# Shaping a nanobody against a bacterial peroxiredoxin

The target is a bacterial thioredoxin-dependent peroxiredoxin: MNPLKAGDIAPKFSLPDQDGEQVNLTDFQGQRVLVYFYPKAMTPGCTVQACGLRDNMDELKKAGVEVLGISTDKPEKLSRFAEKELLNFTLLSDEDHQVCEQFGVWGEKTFMGKTYDGIHRISFLIDADGKWNMSLTTSKPATTTTWC

The starting nanobody (VHH) is: QVQLQESGGGLVQAGGSLRLSCTTSGFTLVSYSISWFRQAPGEEREFVGEIDAYSGSTRYADSVKGRFTISRDNAKNTFYLQMNSLKTEDTAVYYCARLRSSYTDYRNPNLASPWGQGTQVTVSS

The predicted pose of the binder on its target:
Amino acid sequence: MNPLKAGDIAPKFSLPDQDGEQVNLTDFQGQRVLVYFYPKAMTPGCTVQACGLRDNMDELKKAGVEVLGISTDKPEKLSRFAEKELLNFTLLSDEDHQVCEQFGVWGEKTFMGKTYDGIHRISFLIDADGKWNMSLTTSKPATTTTWC
Amino acid sequence: QVQLQESGGGLVQAGGSLRLSCTTSGFTLVSYSISWFRQAPGEEREFVGEIDAYSGSTRYADSVKGRFTISRDNAKNTFYLQMNSLKTEDTAVYYCARLRSSYTDYRNPNLASPWGQGTQVTVSS
């Protein structure tokens, strides 16, 4: 697994959101974009992360940061996740994990002695410079405004 | 099917009031704002105001601030634009549209989808 890093160019993508609407990275020209990857909707760790972003959304908006959460869950599950946890931001479905692979966050994981491929929890901040440069990457949950 | 439908337009004297309605269906409101835009003949669509479906927070273009108020019904499927102290320059087709509530570029009509059909408001002198 070789995640993209600060200085790299973010791959452009088009993915369906929780309501089935196609969202393109290029829709956010001129804005900073926080792209965060999380393993699975409706799990405790992913729920804490999403709720933290929800609770800080006003501050992120004031800082000019668009938020896109990406997992391999189907749009219907993302819709239930957003409804249950009152998530007010964009969740994107990368069912075939191709965007996850382009960002280098798809790879081997081990949990309770079992090995499988999945999403590593990594977040990327993409600059508003029109060139899609990444300015920051982290494996910390993006639940605080320290990014701003 | 995601749908928005405006109603309540008409002819009104300058200084008068009018209330527009936007009935929504077919999407999850918690992720979206409902935004009002207007378009005068030969001009581009102009942001009027929005309401965040989750928080109920509103914001307005400077040109209408203090005169226009956005509200919603208890079922959160009908949204109102109350227009007071109307001026002749408020004459336009008024549209409601859906916008992702997290978007920072909320004044940009290109980020809103879908749109209602529009309702004509004409303010006479």
């Amino acid at each position: 697994m070789n995640p993209l890093k600060a200085g790299d160019i973010a791959p452009k993508f088009s993915l369906p959101d929780q309501d089935g609407e196609q969202v393109n990275l290029t829709d956010f020209q001129g804005q900073r974009v926080l792209v965060y990857f999380y393993p699975k909707a409706m799990t405790p760790g992913c729920t804490v992360q999403a709720c933290g972003l929800r609770d800080n959304m006003d501050e992120l908006k004031k800082a000019g940061v668009e938020v896109l959460g990406i997992s391999t869950d189907k749009p219907e599950k993302l819709s239930r996740f957003a409804e249950k946890e009152l998530l007010n931001f964009t969740l994107l479905s990368d069912e075939d994990h191709q965007v996850c692979e382009q960002f280098g966050v798809w790879g081997e994981k081990t949990f309770m002695g079992k090995t499988y491929d999945g999403i590593h929890r990594i977040s990327f901040l993409i600059d508003a410079d029109g060139k899609w440069n990444m300015s920051l990457t982290t494996s910390k949950p993006a639940t605080t405004t320290t990014w701003c | 099917q995601v749908q928005l439908q405006e109603s309540g337009g008409g002819l009104v004297q300058a200084g008068g009031s009018l209330r527009l309605s936007c009935t929504t269906s077919g999407f999850t409101l918690v992720s979206y704002s409902i935004s009002w835009f207007r378009q005068a003949p030969g001009e581009e669509r102009e942001f009027v105001g929005e309401i965040d479906a989750y928080s109920g927070s509103t914001r307005y273009a400077d040109s209408v601030k203090g005169r226009f108020t956005i509200s919603r019904d208890n079922a959160k499927n009908t949204f109102y634009l109350q227009m007071n102290s109307l001026k002749t320059e408020d004459t336009a087709v008024y549209y409601c549209a859906r916008l992702r509530s997290s978007y920072t570029d909320y004044r940009n009509p290109n980020l809103a989808s879908p749109w209602g059909q529009g309702t004509q408001v004409t303010v006479s002198s």

The site spans target loops, strands and helices. It offers an acidic stretch at D17, D19 and E21, nonpolar side chains at F28, M57, L86 and F89, and opposite charges at K61 and E66. Numbering runs sequentially along each chain, with no antibody scheme.

All structures and binding effects here are computed estimates that only experiments could confirm. Each trial edits the incumbent, meaning the best design so far.

## The acidic stretch and its surroundings

Does S31->V/R100->L reduce binding to the target? Yes, predicted binding falls sharply. In the incumbent, S31 in CDR1 hydrogen-bonds to the backbone of target L87, while R100 in CDR3 forms a salt bridge with target D17 and both bonds to and rests against target T90. Valine and leucine cannot supply these polar contacts, which may explain why the variant has no reliable pose. Either edit could be responsible.

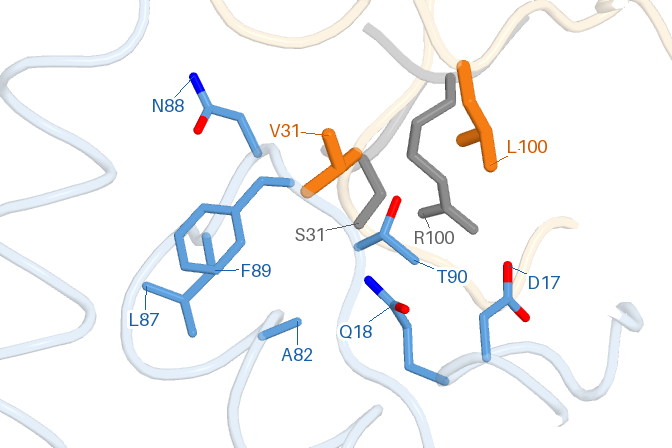
R100->L and S31->V are laid onto the incumbent's pose near target D17, L87 and T90, with old side chains gray, new ones orange and target residues blue. Dashes in these pictures mark polar contacts in a single prediction; some don't hold up in repeat predictions, and the text doesn't count them.

Would the binder bind better or worse after Y54->K/R98->Y? Much worse, by prediction. The incumbent's Y54 in CDR2 lies against target L86, and its R98 in CDR3 pairs with target E21. The variant cannot be placed with confidence. Putting a charge beside leucine and removing one beside glutamate are both plausible costs.

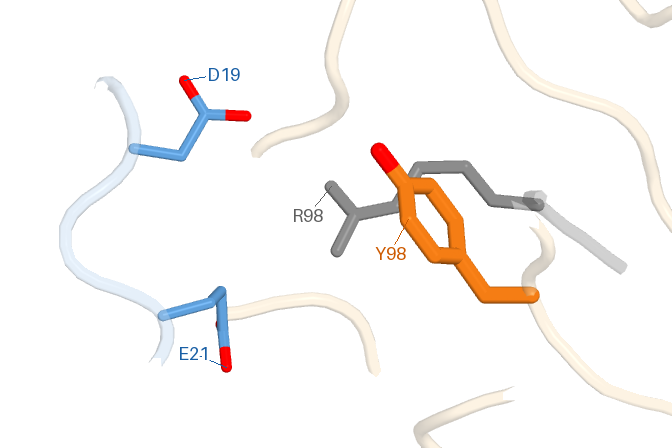
R98->Y is shown with target D19 and E21.

How does R98->H/D105->L alter the interaction? The modelled interaction is greatly diminished. Histidine is shorter than arginine and mostly neutral, so it is probably a poor partner for target E21. The other edit makes binder D105, which touches target Q31, nonpolar. No dependable pose emerges, and the two effects cannot be separated.

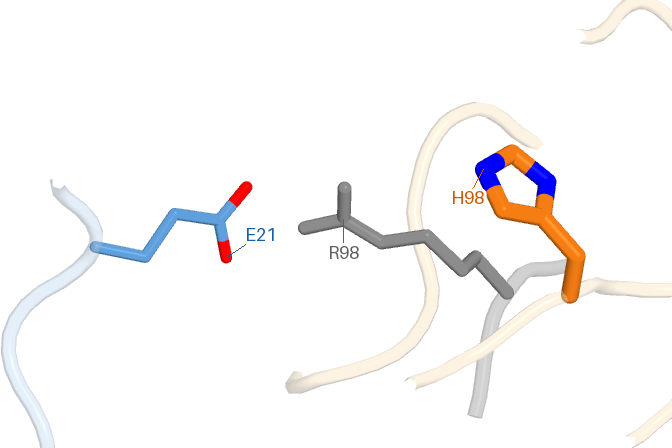
R98->H is shown with target E21.

Does R98->K alone reduce binding? Yes, it is predicted to. Lysine keeps the positive charge that pairs with target E21, yet the pose becomes uncertain. This suggests that the salt bridge also depends on arginine's reach or on its flat guanidinium group, which can meet both oxygens of a carboxylate.

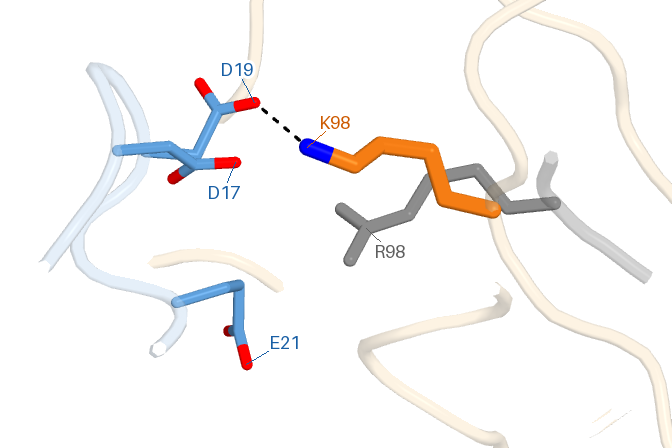
R98->K is shown with target D17, D19 and E21.

## CDR3 and its neighbours on the target

Would binding be better or worse after Y103->I/S113->K? Neither: it is expected to be similar. Binder Y103 rests against target F28 and E66, whereas isoleucine only grazes target Q31 and E66. Binder position 113 gives up a faint touch on target E21. Elsewhere, binder D52 gains a salt bridge with target K61 and binder R59 no longer crowds that lysine, so gains may offset lost packing. The edits are not kept.

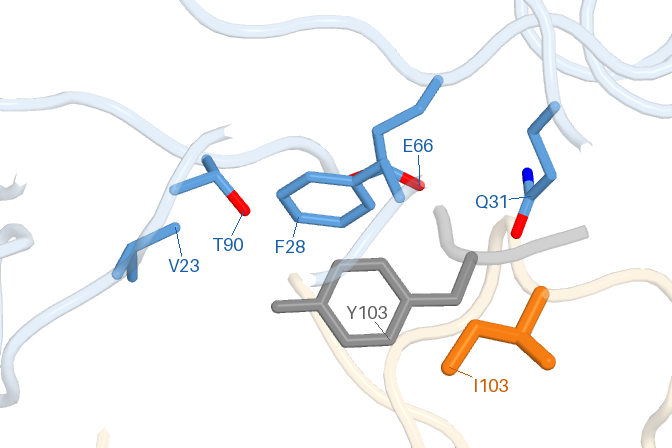
Y103->I is shown with target F28, Q31 and E66.

What does R59->Y/R100->V do to the interaction? It greatly weakens the computed interaction. Binder R59 in CDR2 sits near the like charge of target K61, so replacing it could relieve repulsion. But valine cannot reproduce R100's bonds to target D17 and T90, and no trustworthy pose is found. Losing R100, as in the first trial, is the likelier cause, though it is not isolated.

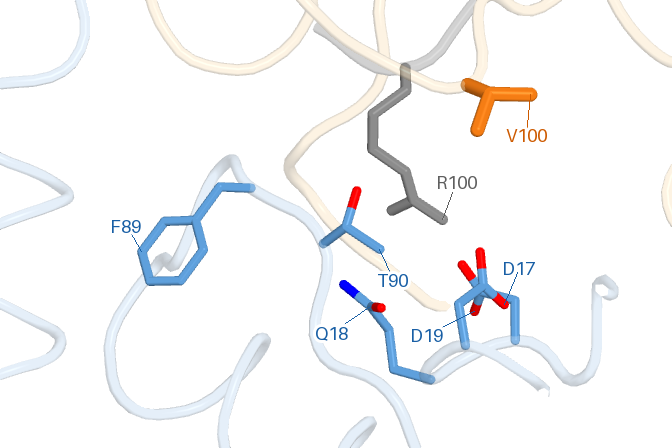
R100->V is laid onto the incumbent's pose near target D17 and T90.

Does S101->N/S102->T reduce binding? No, predicted binding rises greatly, and this variant replaces the starting design as the incumbent. Binder N101 keeps the backbone hydrogen bond to target K61 and adds a bond to the backbone of target N88. Where S102 touched target M57 and F89, T102 nestles against target F28, E66 and V67 and hydrogen-bonds to the backbones of V67 and T90.

Both side chains are a little larger but still polar, which may let them fill space while satisfying exposed backbone. Binder T28 in CDR1 also gains contacts with target Q18, D19 and S79, although R100 and L111 lose some packing. The credit belongs to the two edits together.

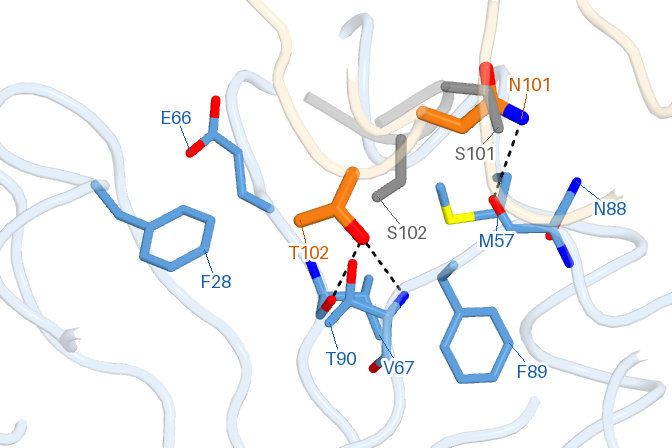
S101->N and S102->T are shown with target F28, V67, N88 and T90.

Would the binder fare better or worse with R98->S/Y103->Q? Far worse, in the prediction. Serine loses the salt bridge to target E21, and glutamine merely brushes target F28 and its neighbours, where tyrosine sat firmly. Binder T102 also loses its hold on target F28 and V67, so the damage appears to spread along the loop.

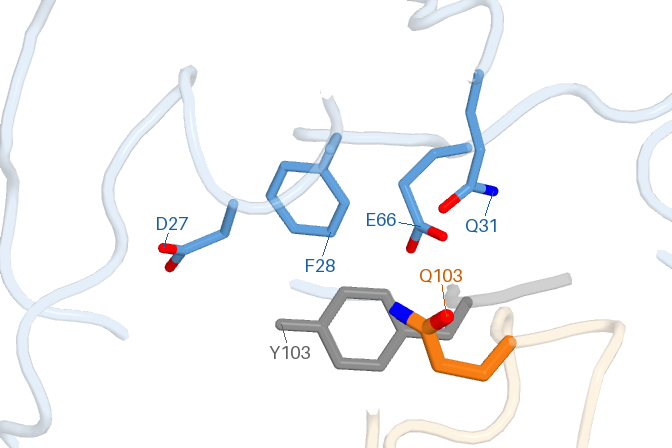
Y103->Q is shown with target F28, Q31 and E66.

How does Y103->F alter the interaction? The predicted interaction is diminished. Only a hydroxyl is removed, yet the ring now leans on target E66 instead of F28. Binder T102 also leaves F28, and CDR1 loses packing against target A82 and E83. A new salt bridge from binder D52 to target K61 apparently does not compensate. The hydroxyl may help orient the ring, though it shows no hydrogen bond to the target.

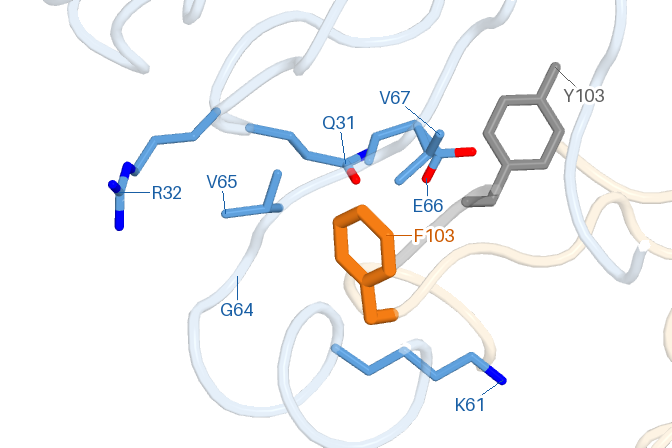
Y103->F is shown near target Q31, K61 and E66, with the old binder laid onto the new pose.

## CDR1 and the target loops

Does S31->N/Y32->F reduce binding? Yes, computed binding drops steeply. In the incumbent, S31 hydrogen-bonds to target Q18 and the L87 backbone, and Y32 bonds to target D17. Phenylalanine lacks the bonding hydroxyl, and asparagine may fit poorly in serine's place. Without a convincing pose, the cause stays open.

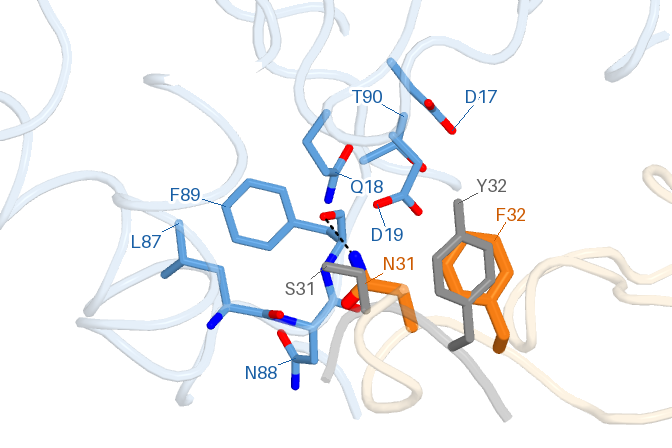
S31->N and Y32->F are shown with target D17, Q18 and L87.

Would the binder bind better or worse after S31->T? Better, by prediction, and the edit joins the incumbent. Threonine keeps the hydrogen bond to target Q18 and adds packing against target F89, plausibly through its extra methyl group. The bond to the target L87 backbone disappears, as does the one from binder Y32 to target D17, so neither seems essential here.

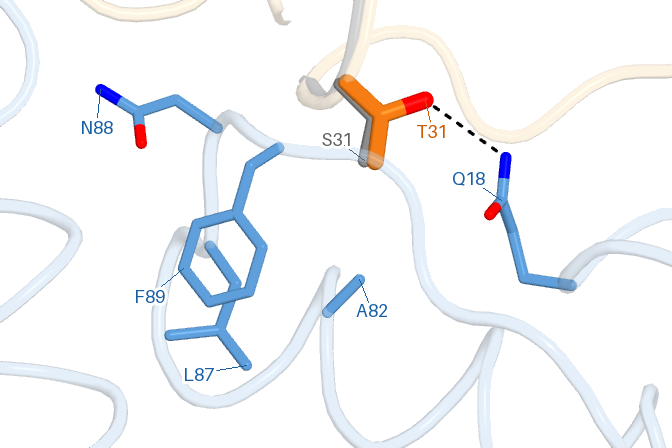
S31->T is shown with target Q18, L87 and F89.

What happens to the interaction with T28->Y/R100->W? It is predicted to be much weaker. Binder T28 fits against target Q18 and E83 and hydrogen-bonds to D19 and S79, while binder R100 bonds to target D17 and T90. The variant has no clear placement. Bulky rings probably suit these polar surroundings poorly, and tryptophan cannot form the salt bridge.

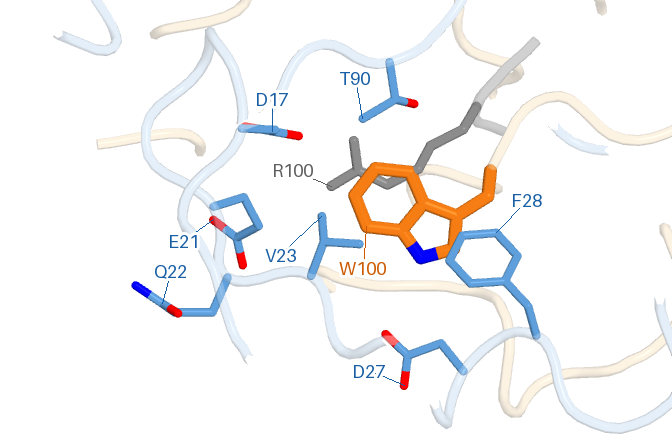
R100->W is shown with target D17, E21 and T90.

Does T28->Y/Y32->S reduce binding? Yes, by a large predicted margin. Binder Y28 keeps the backbone bond to target D19 but trades threonine's side-chain bonds for bonds to the target backbone at A82 and L87. Serine loses Y32's light touch on the acidic stretch. The pose shifts, bringing binder V30 and T31 against target N88 and breaking T31's bond to target Q18. The new contacts may reflect a displaced loop more than a good fit.

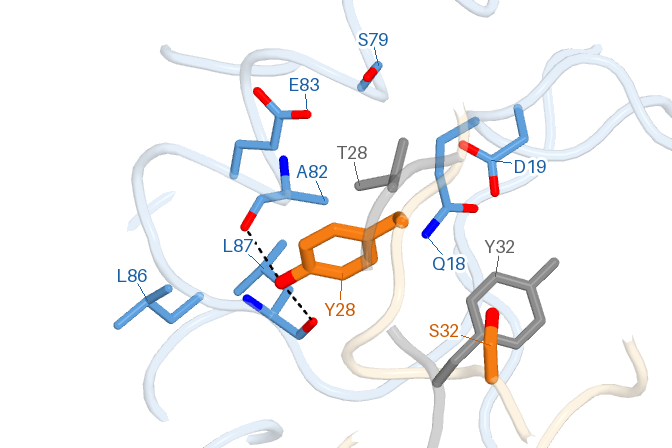
T28->Y and Y32->S are shown with target Q18, D19, A82 and L87.

## Around target K61 and E66

Would binding be better or worse after S33->Y/Y54->G? Better, as modelled, and both edits enter the incumbent. Binder S33 has no lasting target contact, but the longer tyrosine reaches target K61 with a hydrogen bond. Glycine gives up Y54's packing against target R54, L86 and N88.

Meanwhile, binder N101 gains packing on target N88 and a bond to the F89 backbone, binder V30 trades target L86 and L87 for E83, and binder R100 loses its bond to target T90. The new bond to K61, the room left by glycine, or both could explain the gain.

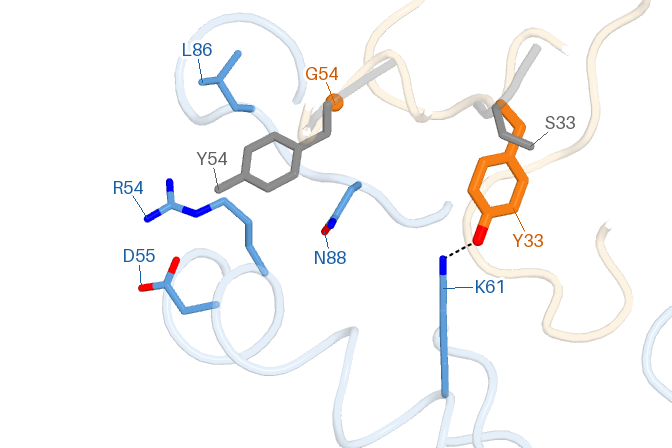
S33->Y and Y54->G are shown with target R54, K61, L86 and N88.

How does T104->S alter the interaction? It leaves the predicted interaction about the same, so the incumbent stays. Serine retains this CDR3 position's hydrogen bonds to target Q31 and E66 and its packing against K61 and E66. Contact with target G64 is lost, while binder T102 regains target F28. The methyl group appears dispensable here.

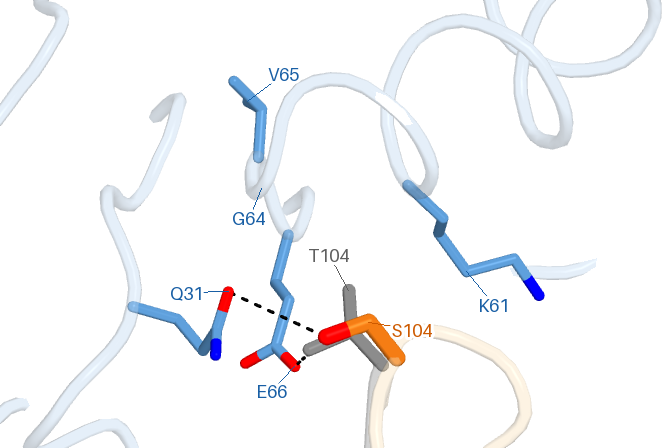
T104->S is shown with target Q31, K61, G64 and E66.

## The whole interface

The best design carries S31->T/S33->Y/Y54->G/S101->N/S102->T. It is predicted to bind far better than the start, with a confidently modelled interface.

Its sequence is: QVQLQESGGGLVQAGGSLRLSCTTSGFTLVTYYISWFRQAPGEEREFVGEIDAGSGSTRYADSVKGRFTISRDNAKNTFYLQMNSLKTEDTAVYYCARLRNTYTDYRNPNLASPWGQGTQVTVSS

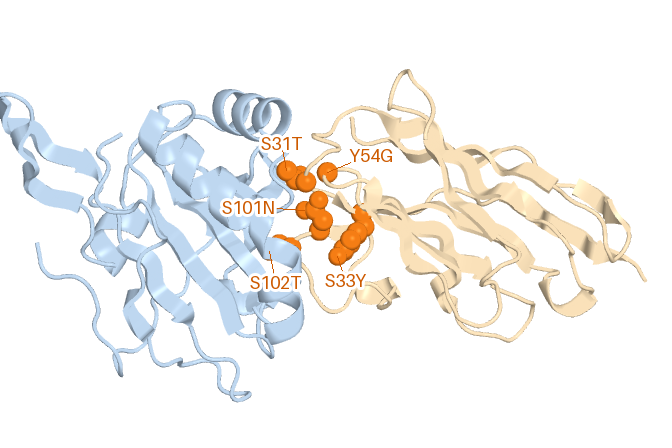
The final complex shows the target in pale blue and the binder in pale orange, with side chains that differ from the start as orange spheres.

The predictions favor arginines at binder positions 98 and 100, facing target E21 and D17. Even lysine falls short at 98, while the case for R100 rests on paired edits. Further along CDR3, they favor the compact polar pair N101 and T102 against the target backbone, tyrosine at 103 against target F28, and a small hydroxyl side chain at 104 for target Q31 and E66.

In CDR1, they favor threonines at 28 and 31, which combine hydrogen bonds with close packing, and Y33 reaching target K61, accompanied by G54 in CDR2. They argue against replacing either of those arginines or putting phenylalanine at 103 and, on paired evidence only, against a bulky ring at 28.